Biochemist: The target is a ClpX-type ZB domain-containing protein from Bacilli: MNNELAGLYECFNKDGIALFTDKLIEFINKYEYVFSKFVFKDTLEAIKKFDSIDFYLGTSEDNLEAMVFHYSGQMKKATEEEICYNVIHLIWDIATFMTQEVCPSCQDENLKIASSIDGTKIYKTCDNCLITILNNEFIDRPQEMISATKEQVNKIV

Our starting minibinder is: SRAIYYGLLPQAVKIYLKGMMEGKTAEEILAKVRRVVETHLKRLRVKRPEYLEGVLDYIRRLLAES

This is the structural model for those sequences.
């Protein structure tokens, strides 16, 4: 598990973002019995079905490269829990479209577009503040959110 | 569980990396990490002050090495 993930991270520049992302999804599917200990069931089932083609890139290539390089050496020694949260956080950063709309709460980050698990609600949310907006109203943050697909993003931008 | 701590650390590292690429000072980076982590702990209703200090110590080590 550890060395396999470290190998995926080390290949980031060779593979490119799309293949790297799909390899991370394959890794999640391969080690589902580990991820299920730390990730909500419905969220994990949704992420296992992700295909990189269905999502806009959520961060710059430079930011993603910096994050991947920072973690590549650490994954060899990471616990199962550390691996699972690192991989899930990285998928969130890759696949969650960042808008040009500034967060109204902190004014220091742009809002991202997220979805309910069943795809029926599309949120704007801030990674800094965790504020959540549905239909132009602030709501309590739902327990589970996933990255919105290109199709979902296109409905509101 | 430590689930919340391990969700905080990747967010803090992202702030650090972005701050370094933007030429932010160590003080600016640490202030933002503190603000964001405190906000997360409050919104998630987590009363574990050692999580904030653990994350800040980790980021301080990165800043000292950079």

Structural biologist: All structures and binding effects here are computed predictions, not experimental measurements.

Biochemist: Does V13I+K18R+H40W cost us any binding?

Structural biologist: No, predicted binding holds. Each replacement keeps its predecessor's job. Ile13 lies against target His70 and Tyr71, Arg18 pairs with target Glu109, and Trp40, like histidine, hydrogen-bonds to the target backbone at Asp127 and Asn128 while resting on Leu130. The starting design stays the parent, our best so far.

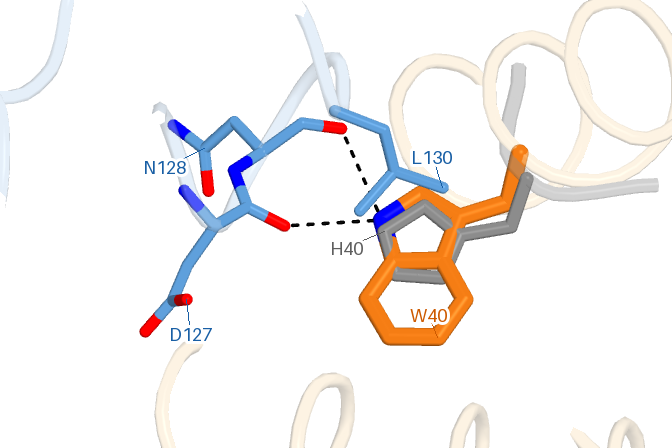
H40W beside target Asp127, Asn128 and Leu130, with the old side chain gray, the new one orange and target residues blue. Throughout, dashed lines are the polar contacts of just the one model drawn; the text follows the consensus of the predictions, so the two can differ.

Biochemist: Is the Y6A+L17F+K32E variant a stronger binder?

Structural biologist: No, it is predicted to be weaker. Phe17 adds a contact with target His70, but Ala6 loses the tyrosine's packing against target Glu81 and Glu82, and reversing the charge at binder position 32 breaks the salt bridge to target Asp108. Either loss could be responsible.

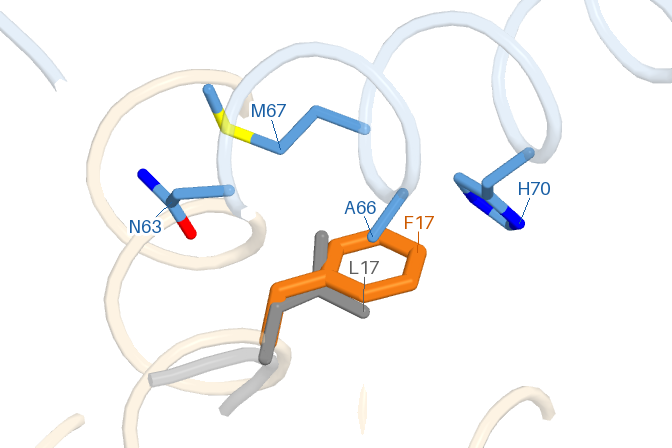
L17F beside target Ala66, Met67 and His70.

Biochemist: Can A3M+V36S+H40N out-bind the parent?

Structural biologist: No, the prediction is a tie. Met3 still touches target Tyr85, while binder Ser36, Asn40 and Gln11 hydrogen-bond to target Asn128. Those bonds may offset the salt bridges lost by binder Lys18 and Lys32.

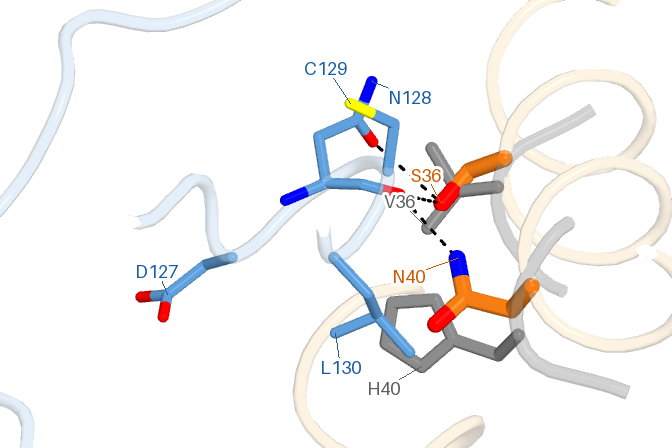
H40N and V36S near target Asp127, Asn128 and Leu130.

Biochemist: If the parent acquired R2S+L17A+V36A, which way would binding move?

Structural biologist: Sharply downward, by prediction. In the binder's first helix, Leu17 covered target Ala66 and Met67; alanine only grazes Met67. In the second, Ala36 scarcely reaches target Asn128, and Lys32 loses its salt bridge. Position 2 contributes little either way, so lost packing is the likely cause.

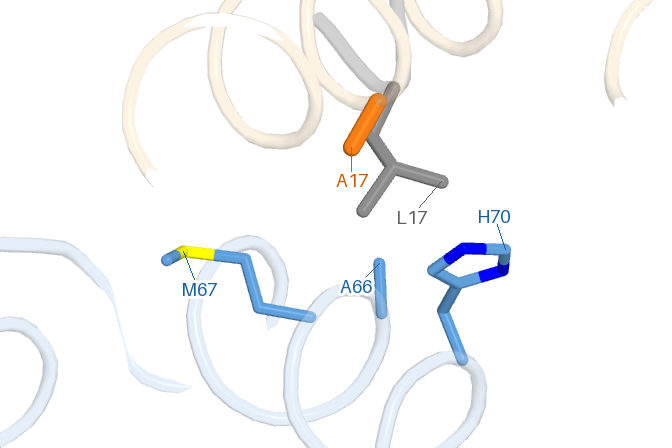
L17A beside target Ala66, Met67 and His70.

Biochemist: Do we lose anything with Q11Y+T25S+V36R?

Structural biologist: Yes, modelled binding falls. Tyr11 and Arg36 hydrogen-bond to target Asn128, Arg36 pairs with target Asp108, and Ser25 stays off the interface. However, binder Lys18 and Met21 lose target Glu109 and Asn63, respectively. Perhaps the bulkier side chains disturb the fit.

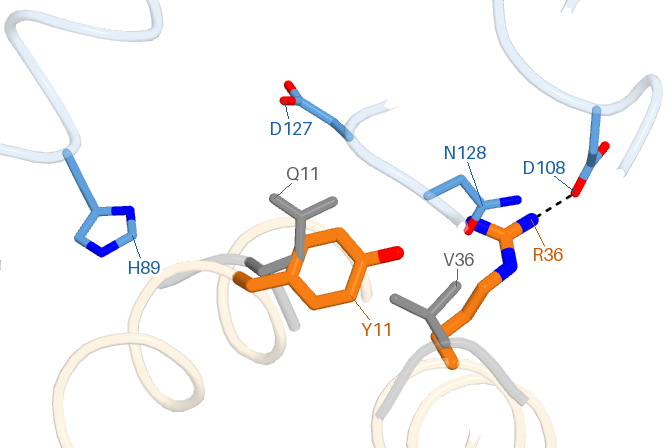
Q11Y and V36R near target His89, Asp108, Asp127 and Asn128.

Biochemist: Does Q11R+R43Y bind more strongly?

Structural biologist: No, it is expected to bind about as well. Arg11 forms a salt bridge with target Asp127. Tyr43 stays on target Leu130 but trades a hydrogen bond to the target backbone at Cys129 for one at Arg141, so we keep the parent.

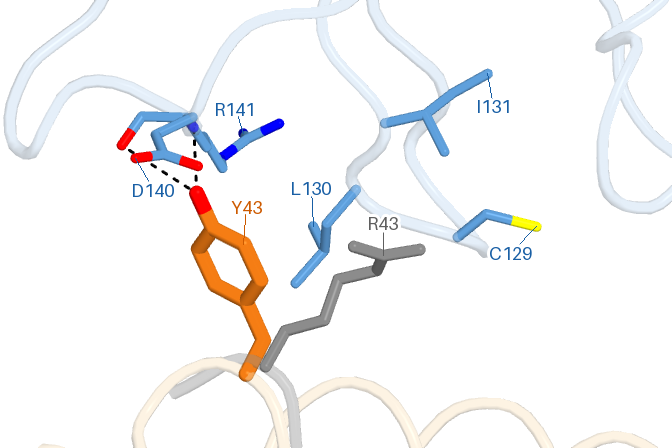
R43Y near target Cys129, Leu130 and Arg141.

Biochemist: Can R2D+A3I beat the parent?

Structural biologist: No, they tie in the model. Asp2 meets target Gln143, while binder position 3 leaves target Tyr85 and binder Met21 leaves target Asn63. These contacts don't readily explain the tie.

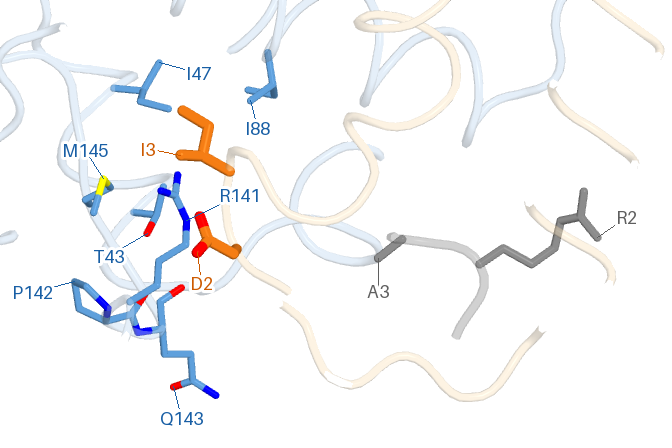
A3I and R2D, with the old binder laid onto the new pose, near target Arg141, Pro142 and Gln143.

Biochemist: Where would R2Y+R35K+T39N take binding?

Structural biologist: Probably nowhere; the prediction stays flat. Lys35 drops arginine's salt bridge to target Asp108, Asn39 only brushes target Cys129 where threonine nestled against it, and Tyr2 makes little contact. The lost interactions appear dispensable.

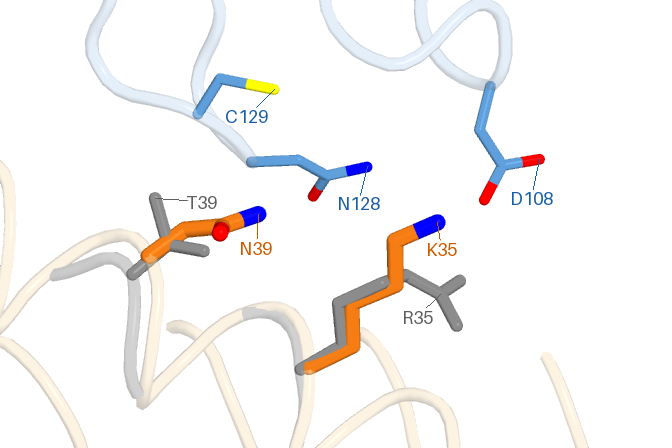
T39N and R35K near target Asp108, Asn128 and Cys129.

Biochemist: Does Q11Y+R35K+Y58E cost us anything?

Structural biologist: No, computed binding holds. Glu58, in the third helix, loses tyrosine's hydrogen bonds to target His70 and Gln74, and the salt bridges from binder positions 18 and 35 disappear. Tyr11 settles against target His89 and Asp127, which may compensate.

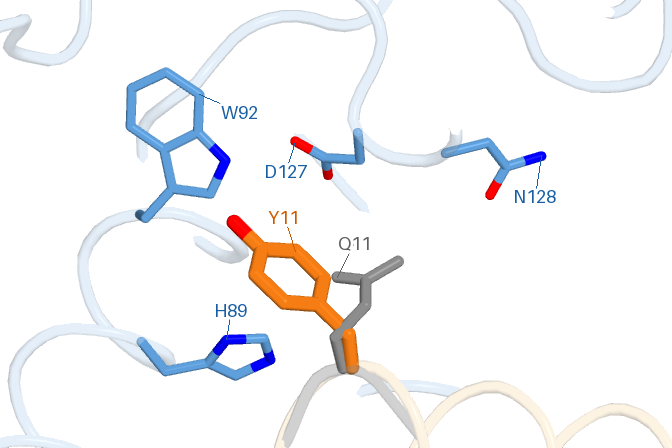
Q11Y near target His89, Asp127 and Asn128.

Biochemist: Is L17F+L44A a stronger binder?

Structural biologist: Yes, it is predicted to be stronger and becomes the parent. Phe17 retains target Ala66 and Met67 and extends to His70, while Ala44 lets go of target Leu130. Binder Gln11 and Lys32 gain hydrogen bonds to target Asn128 and the Asp108 backbone, respectively. The broad aromatic ring plausibly helps, though it also appeared in the weaker Y6A+L17F+K32E, so its partners matter.

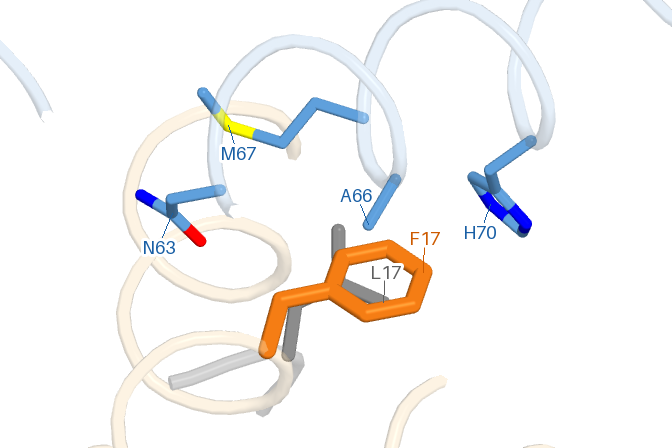
L17F beside target Asn63, Ala66, Met67 and His70.

Biochemist: Can Q11K+F17N+Y58S outdo this parent?

Structural biologist: No, it falls far short in the prediction. Lys11 reaches target Asp127, but the small, polar Asn17 and Ser58 lose the target contacts their aromatic predecessors made, including His70. The binder shifts, pulling its Tyr6 off target Glu81 and Tyr85. Those rings probably helped seat it.

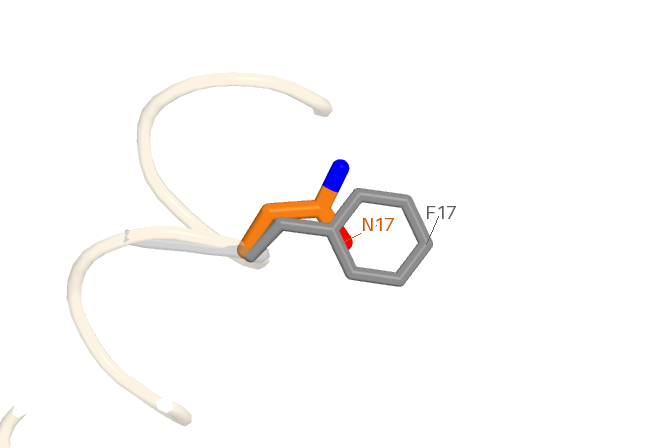
F17N, with the old binder laid onto the new pose and no target residue close enough to draw.

Biochemist: Suppose the parent acquired A3R+P10H+K14E. Which way would binding go?

Structural biologist: Upward, the model suggests, making this the new parent. Arg3 stays on target Tyr85. Pro10 touched only target His89; His10 also reaches Met67, Tyr71 and Leu90 and hydrogen-bonds to Tyr71 and Asp93. Glu14 gives up lysine's salt bridges to target Asp93 and Asp127 and faces their like charge. My inference is that the better fit at position 10 outweighs this, but no variant separates the mutations.

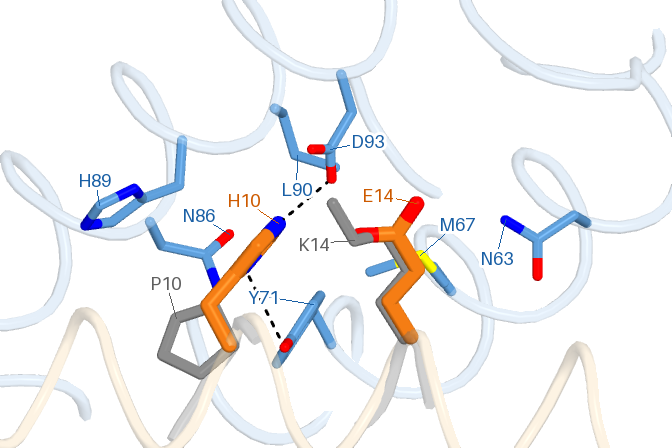
K14E and P10H near target Met67, Tyr71, His89 and Asp93.

Biochemist: Is there a price for R2M+R3E+H10S?

Structural biologist: Yes, a large predicted loss. Ser10 keeps only target His89, giving up histidine's hydrogen bonds and wider packing. Met2 loses a backbone hydrogen bond to target Glu81. Glu3 still touches target Tyr85, though it brings negative charge toward an acidic stretch. Any of these could contribute.

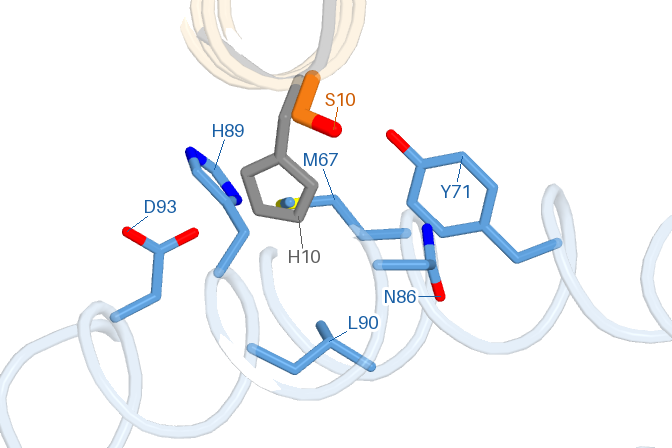
H10S near target Met67, Tyr71, His89 and Asp93.

Biochemist: Is F17Q+K32T+H40L any stronger?

Structural biologist: No, it is predicted to be far weaker, and the model cannot place it reliably, so its contacts are unknown. It removes the ring covering target Ala66, Met67 and His70, the lysine at target Asp108, and the histidine bonded to the target's Asp127–Asn128 backbone. Both main helices presumably lose their hold.

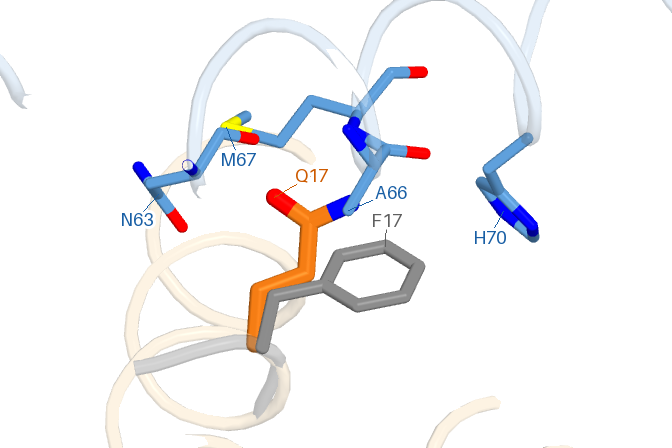
F17Q, with the variant laid onto the earlier design's pose, beside target Ala66, Met67 and His70.

Biochemist: Can S1W+G7N+Q11Y out-bind the parent?

Structural biologist: No, its computed binding falls short. Trp1 finds no lasting contact, Asn7 hydrogen-bonds to target His89, and Tyr11 leans on that same histidine while losing glutamine's bond to target Asn128. The contacts leave the decline largely unexplained.

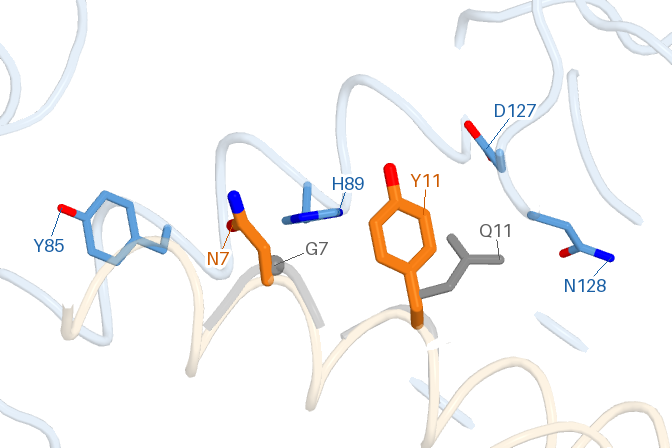
Q11Y and G7N near target Tyr85, His89, Asp127 and Asn128.

Biochemist: And if the parent gained H10N+H40W+A44L, where would binding move?

Structural biologist: Upward, by prediction, so we carry it forward. Asn10 packs less widely than histidine, but its amide hydrogen-bonds to target Tyr71, Asn86 and the Tyr85 backbone. Binder Glu14 gains a bond to target His89. Trp40 preserves the bonds to the target backbone, and Leu44 restores packing on target Leu130. The credit cannot be divided among them.

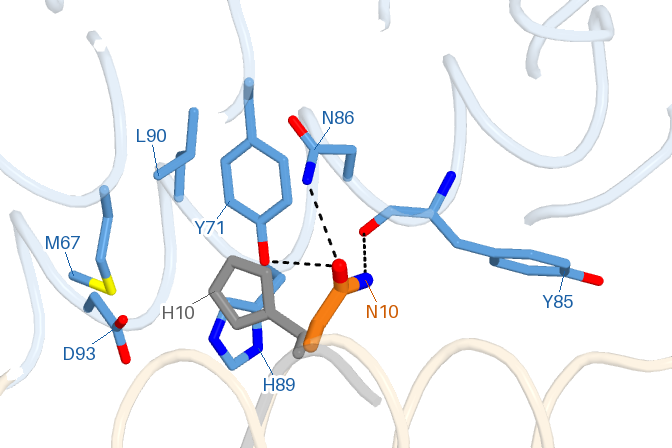
H10N near target Tyr71, Tyr85, Asn86 and His89.

Biochemist: Which design is best overall?

Structural biologist: That last variant, predicted to bind far better than the start, with a confidently modelled interface. It differs by A3R+P10N+K14E+L17F+H40W: SRRIYYGLLNQAVEIYFKGMMEGKTAEEILAKVRRVVETWLKRLRVKRPEYLEGVLDYIRRLLAES

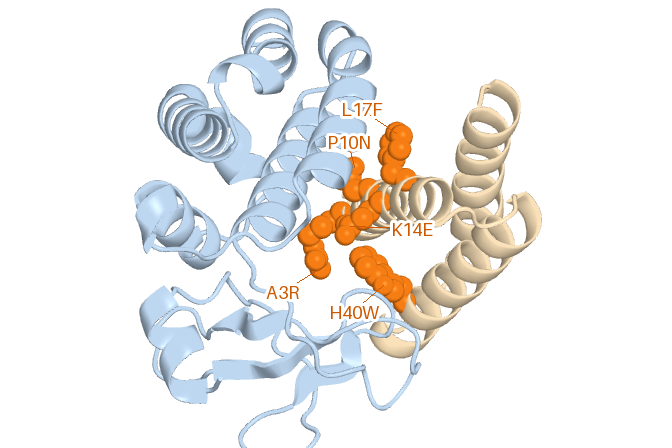
The final complex, with the target pale blue, the binder pale orange and side chains that differ from the start as orange spheres.

Biochemist: So what does this target want from a binder?

Structural biologist: On the binder's first helix, the predictions favor a large hydrophobic residue at position 17, such as phenylalanine over target Ala66, Met67 and His70. They favor asparagine or histidine at 10, hydrogen-bonding to target Tyr71 and its neighbors, and keeping Tyr6 against target Glu81, Glu82 and Tyr85.

On the second helix, they favor a hydrogen-bond donor at 40, such as tryptophan or histidine, facing the target's Asp127–Asn128 backbone, with Lys32 near target Asp108. The best design also has Leu44 on target Leu130, although an improved variant did without it. Salt bridges from binder positions 14, 18 and 35 appear negotiable.

Avoid small or polar residues at 17, since alanine, asparagine and glutamine all accompanied large predicted losses, as did serine at 10. Mutations always came in groups, so each preference remains an inference.